User: What is the target, and where does the binder sit?

Expert: It is the MGS-like domain of the carbamoyl phosphate synthase large chain from Haemophilus ducreyi. A 79-residue minibinder lies across a largely nonpolar site made of helices and a connecting loop. Every structure and binding effect described here is computed rather than measured.

User: Here is the target: ERIPSTGKVFLSIADEDKPQIIRVAQYLQAEGYGLCATIGTAQYLRENGVGVQIINKVREGRPNIVDSIKNNEIAMIINTVNNLPESIKEAQEIRRNALKLHIPTYTTLAAAEAISEAVRHINKYDVNALQQLHLSSALA

And the starting binder, our first baseline: ETAFQKLAKLQNTLVELTKTANAAEKKKILAAMGEVLIDLREILAPDEGEDGGTPAWQAGKKFVKEQTAIYEKLLKESQ

In the model, does the binder change Leu10→Phe tighten or loosen the complex?

Expert: It loosens the modelled complex. Leu10, in helix 1, rests against target Ile115, and a rigid ring may be too bulky there. The variant has no reliable pose to confirm that.

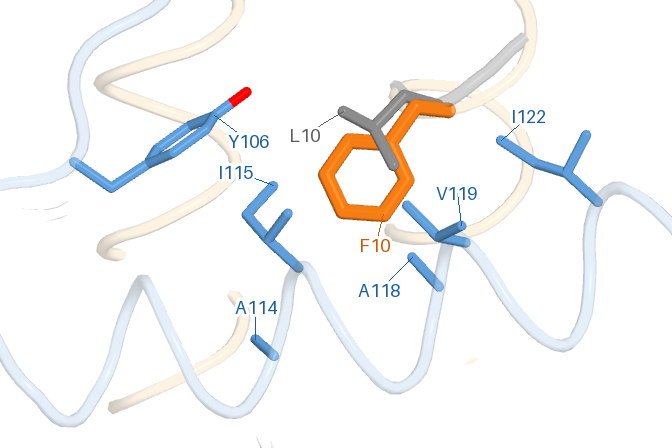
Leu10→Phe overlaid on the earlier pose near target Ile115, with the old side chain gray, the new orange and target residues blue. Dashes in these pictures mark polar contacts in a single prediction; some don't hold up in repeat predictions, and the text doesn't count them.

User: What's the verdict on Lys28→Gln?

Expert: Unfavourable, with weaker predicted binding. Lys28, in helix 2, touches target Ala110 and forms a salt bridge with Glu113. Glutamine's placement is uncertain, but losing the positive charge is a plausible cause.

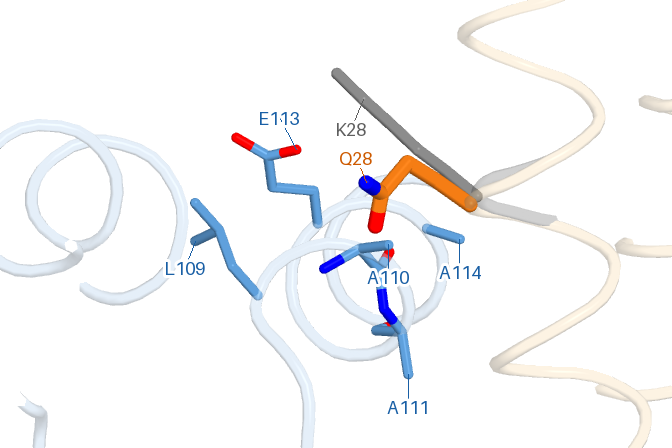
Lys28→Gln overlaid on the earlier pose near target Ala110 and Glu113.

User: Is the Glu35→Gln design worse at binding than the baseline?

Expert: Yes, it is predicted to be worse. Glu35, in helix 2, lies against target Tyr106 and hydrogen-bonds to the Thr107 backbone. A neutral amide may accept that bond less strongly, though the new contacts are unresolved.

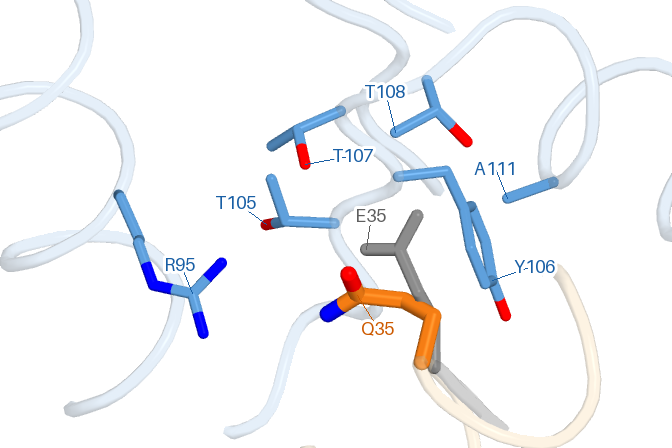
Glu35→Gln with target Tyr106, Thr107 and Thr108.

User: Does Glu72→Lys favour binding or disfavour it?

Expert: The prediction disfavours it. Glu72, in helix 3, has no lasting target contact, and the variant cannot be placed reliably, so contacts don't explain the cost of this charge reversal.

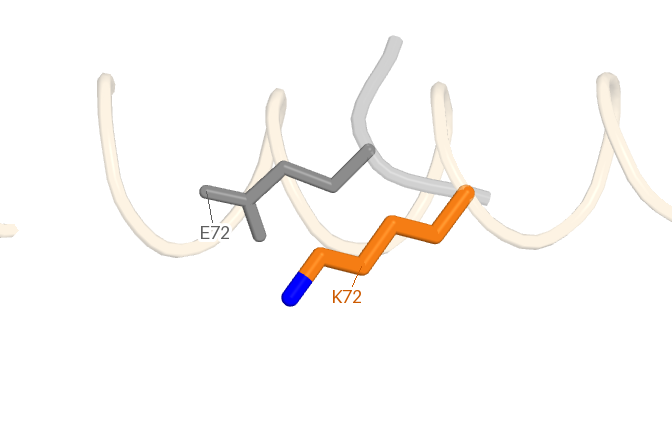
Glu72→Lys, with no target residue close enough to draw.

User: Does Val15→Ile tighten or loosen the complex?

Expert: It loosens it in the model. Isoleucine adds one carbon at a helix 1 position without steady target contact. The resulting pose is uncertain, as is the cause.

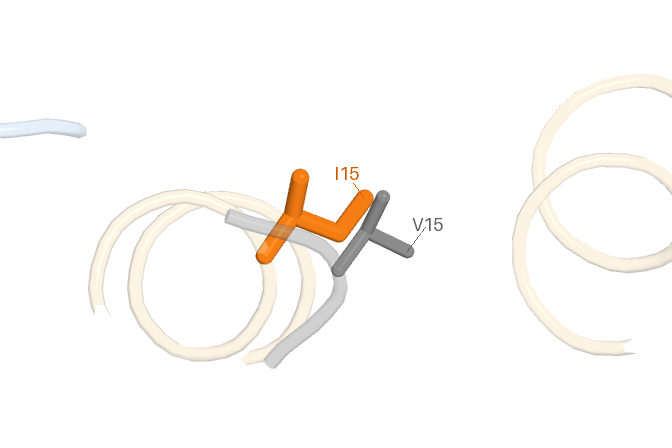
Val15→Ile, with no target residue in drawing range.

User: What's the verdict on Lys9→Thr?

Expert: Unfavourable: computed binding weakens. Lys9 stretches from helix 1 to target Ile122 and Gln131. Short, branched threonine may not reach them, although no dependable pose shows this.

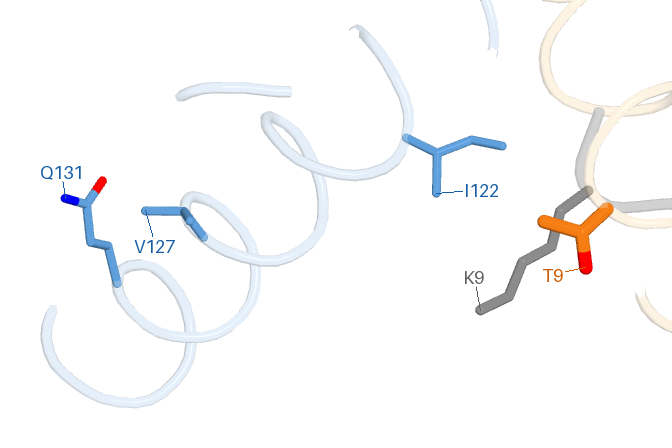
Lys9→Thr with target Ile122 and Gln131.

User: Is Thr13→Tyr worse than the baseline?

Expert: Yes, predicted binding is worse. Thr13, in helix 1, nestles against target Ala118 and Ile122. Tyrosine's contacts are unknown, but its ring may need more room than this spot offers.

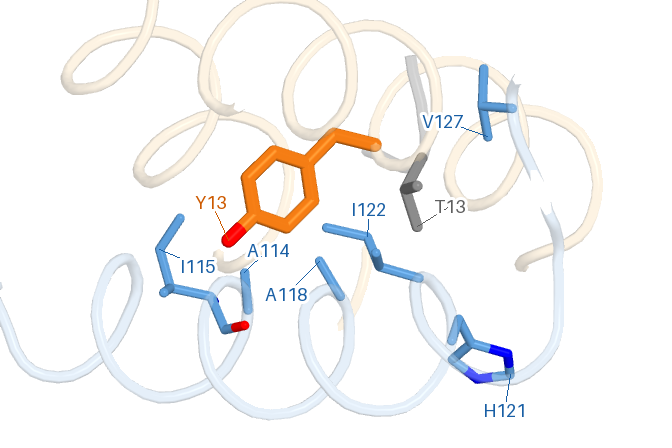
Thr13→Tyr overlaid on the earlier pose near target Ala118, His121 and Ile122.

User: Does Glu1→Met favour binding or disfavour it?

Expert: It strongly favours predicted binding, and this design becomes the baseline. At the binder's N-terminus, glutamate has no steady partner, whereas methionine grazes target Leu130. Elsewhere, binder Lys9 gains a hydrogen bond to target Asn123, and binder Trp57 meets target Leu139. Methionine's light nonpolar contact hardly explains so large a gain, so the effect may be indirect.

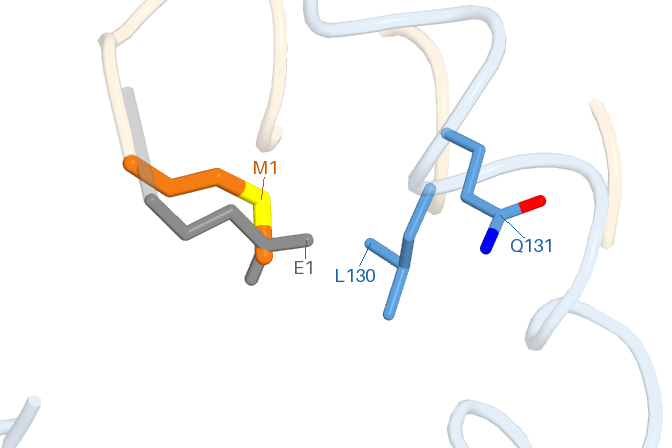
Glu1→Met with target Leu130 and Gln131.

User: With Met1 carried forward, does Ala32→Gly tighten or loosen the complex?

Expert: It greatly loosens the modelled complex. Ala32's methyl group fits against target Ala111 and Ile115. Glycine removes it and may also destabilize helix 2; no clear pose emerges.

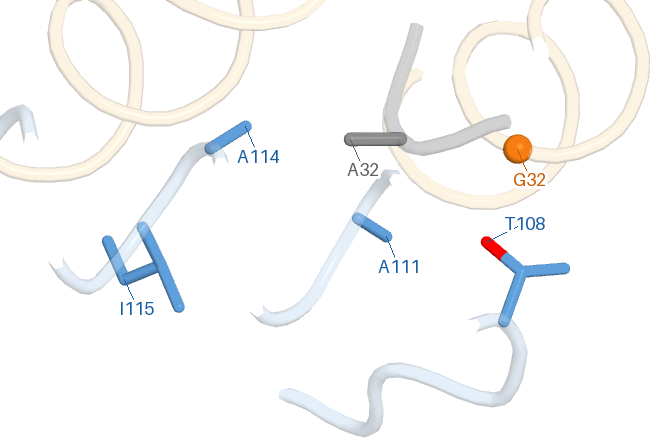
Ala32→Gly with target Ala111 and Ile115.

User: What's the verdict on Gln5→Ser?

Expert: Unfavourable, with far weaker predicted binding. In the baseline, Gln5 in helix 1 touches target Ser137. Serine is shorter and less suited to helices, but without a trustworthy pose either explanation is tentative.

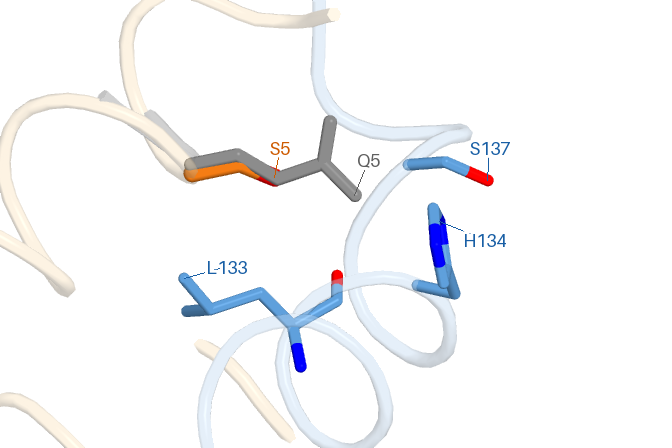
Gln5→Ser overlaid on the earlier pose near target Leu133 and Ser137.

User: Is Leu14→Phe worse than the baseline?

Expert: Yes, far worse in the prediction. Leu14, in helix 1, covers target Ala114 and Ala118. These small residues let the helices approach closely, and a ring might wedge them apart, though the variant's arrangement is unresolved.

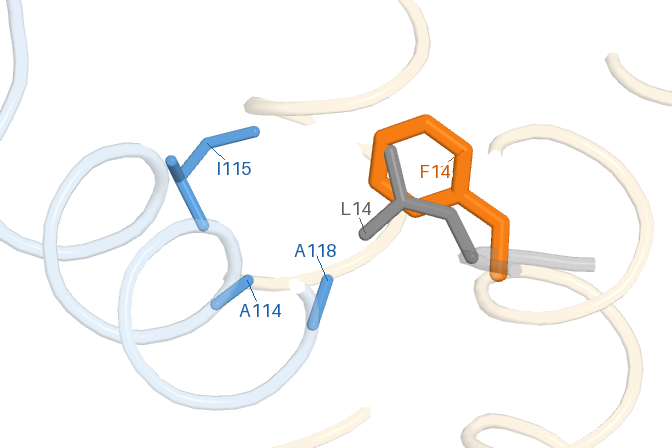
Leu14→Phe overlaid on the earlier pose near target Ala114 and Ala118.

User: Does Met1→Phe favour binding or disfavour it?

Expert: It strongly disfavours computed binding. Methionine only brushes target Leu130, and the phenylalanine design has no convincing placement. Being nonpolar is apparently not enough here, but the contacts don't say why.

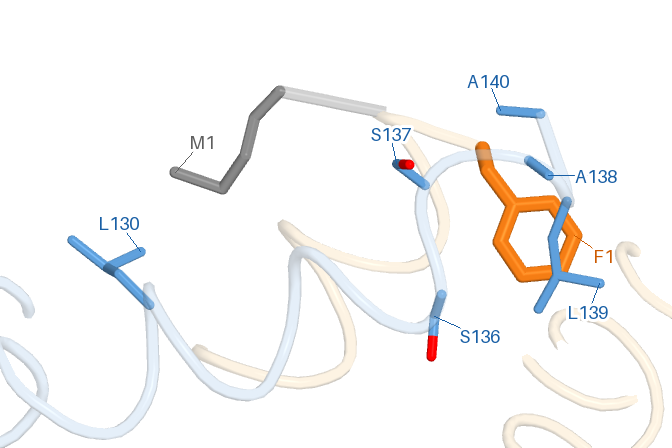
Met1→Phe overlaid on the earlier pose near target Leu130 and Leu139.

User: Does Ile29→Gln tighten or loosen the complex?

Expert: It loosens the predicted complex greatly, leaving the pose uncertain. Ile29, in helix 2, only skims target Ala114. Polar glutamine might disturb the binder's own packing, since that slight contact explains little.

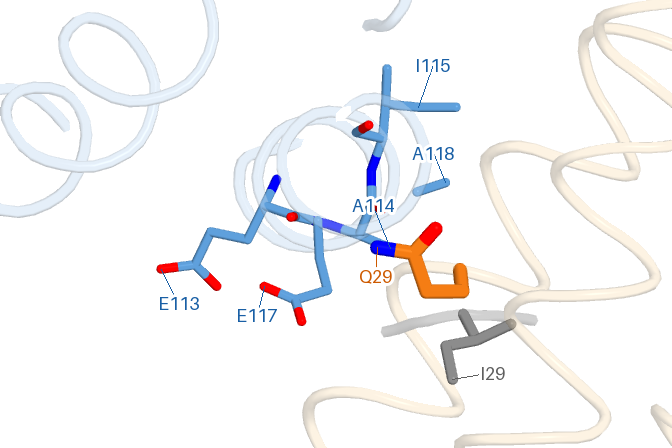
Ile29→Gln overlaid on the earlier pose near target Ala114 and Glu117.

User: What's the verdict on Asp39→Asn?

Expert: Favourable: predicted binding improves greatly, making this the baseline. Asp39, in helix 2, has only glancing contacts with target Arg95, Leu99, Pro104 and Thr105. Asparagine settles against Pro104 and hydrogen-bonds to the Thr105 backbone. Its amide can donate a hydrogen bond, which charged aspartate cannot, and that probably suits this loop.

Binder Glu35 loses a salt bridge with target Arg95 but gains hydrogen bonds to the backbone and side chain of Thr108. Binder Ala3 also meets target His102.

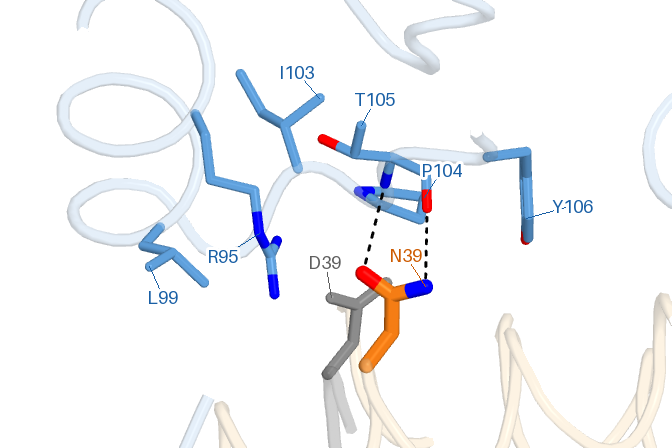
Asp39→Asn with target Arg95, Pro104 and Thr105.

User: With Asn39 in place, is Met1→Glu worse than the baseline?

Expert: No, predicted binding is about equivalent, and the baseline keeps Met1. The light touch on target Leu130 disappears, as do contacts from binder Thr2, Gln5 and Ala8 to target Ala140, Ser137 and Leu133, respectively. Methionine's earlier advantage seems to depend on context, perhaps mattering less once Asn39 holds the target loop.

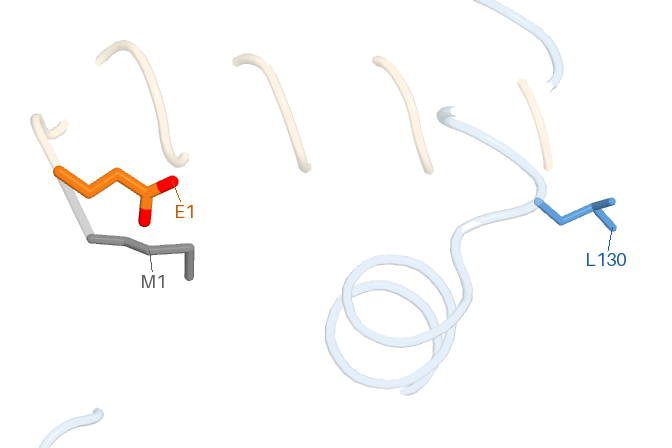
Met1→Glu with target Leu130.

User: Does Lys28→Met favour binding or disfavour it?

Expert: It disfavours binding in the model. Methionine still lies against target Ala110 and Glu113 but cannot form the salt bridge. Binder Ala3, Gln5 and Ala8 also lose their contacts with target His102, Ser137 and Leu133. Together with the glutamine result, this suggests that lysine's charge matters beyond its packing.

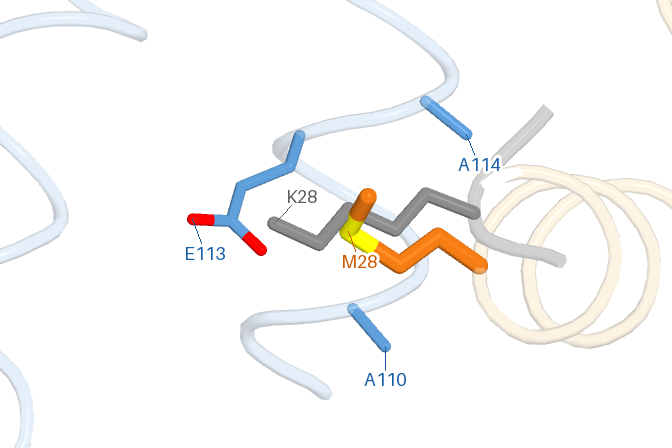
Lys28→Met with target Ala110 and Glu113.

User: Does Pro46→Tyr tighten or loosen the complex?

Expert: It tightens the modelled complex and is kept. Pro46, in helix 2, has no steady target contact, while tyrosine reaches target Leu99 and Lys100. Binder Asp47 also gains a hydrogen bond to target His102. The ring probably benefits from lying on those leucine and lysine carbons, and removing proline may relax the helix.

The gain comes despite binder Thr2 and Ala8 parting from target Ala140 and Leu133, and binder Lys9 losing its hydrogen bond to target Asn123.

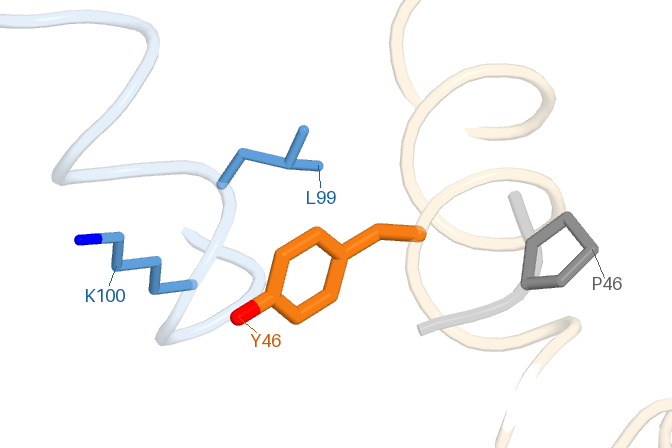
Pro46→Tyr near target Leu99 and Lys100, with the old binder overlaid on the new pose.

User: Which design is best overall?

Expert: The one combining Glu1→Met, Asp39→Asn and Pro46→Tyr. It is predicted to bind far better than the start, with a confidently modelled interface.

Its sequence is: MTAFQKLAKLQNTLVELTKTANAAEKKKILAAMGEVLINLREILAYDEGEDGGTPAWQAGKKFVKEQTAIYEKLLKESQ

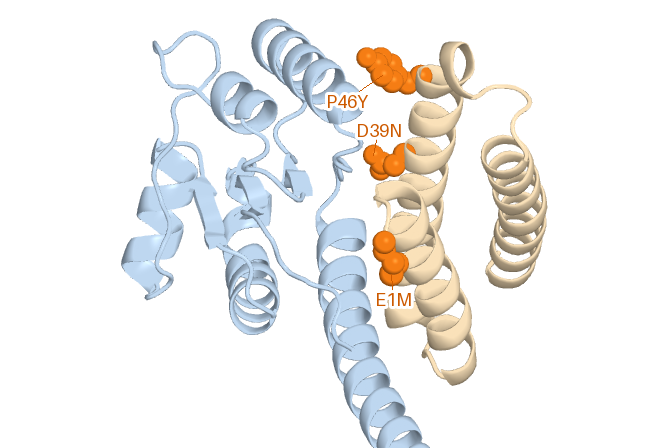
The whole final complex, with the target pale blue, the binder pale orange and side chains that differ from the start as orange spheres.

User: What does this target want from a binder?

Expert: The predictions favour close, nonaromatic packing on the target helix running through Ala111, Ala114, Ile115, Ala118 and Ile122. Binder Leu10, Thr13, Leu14 and Ala32 supply it, alongside the untested Leu17 and Ala31. Long, positive side chains flank this patch, with binder Lys28 pairing with target Glu113 and, in the final design, Lys9 with target Asp126.

Along the target loop, they favour hydrogen bonds: an amide at binder position 39 for the Thr105 backbone, and a carboxylate at 35 for Thr107 and Thr108. Tyrosine at binder position 46 extends the interface to target Leu99 and Lys100.

They argue against aromatic rings at binder positions 1, 10, 13 and 14, removing the charge at 28 or 35, and shortening the side chains at 5, 9 or 32. They also favour keeping Val15, Ile29 and Glu72 over the replacements tried, even though these binder residues make little or no contact with the target.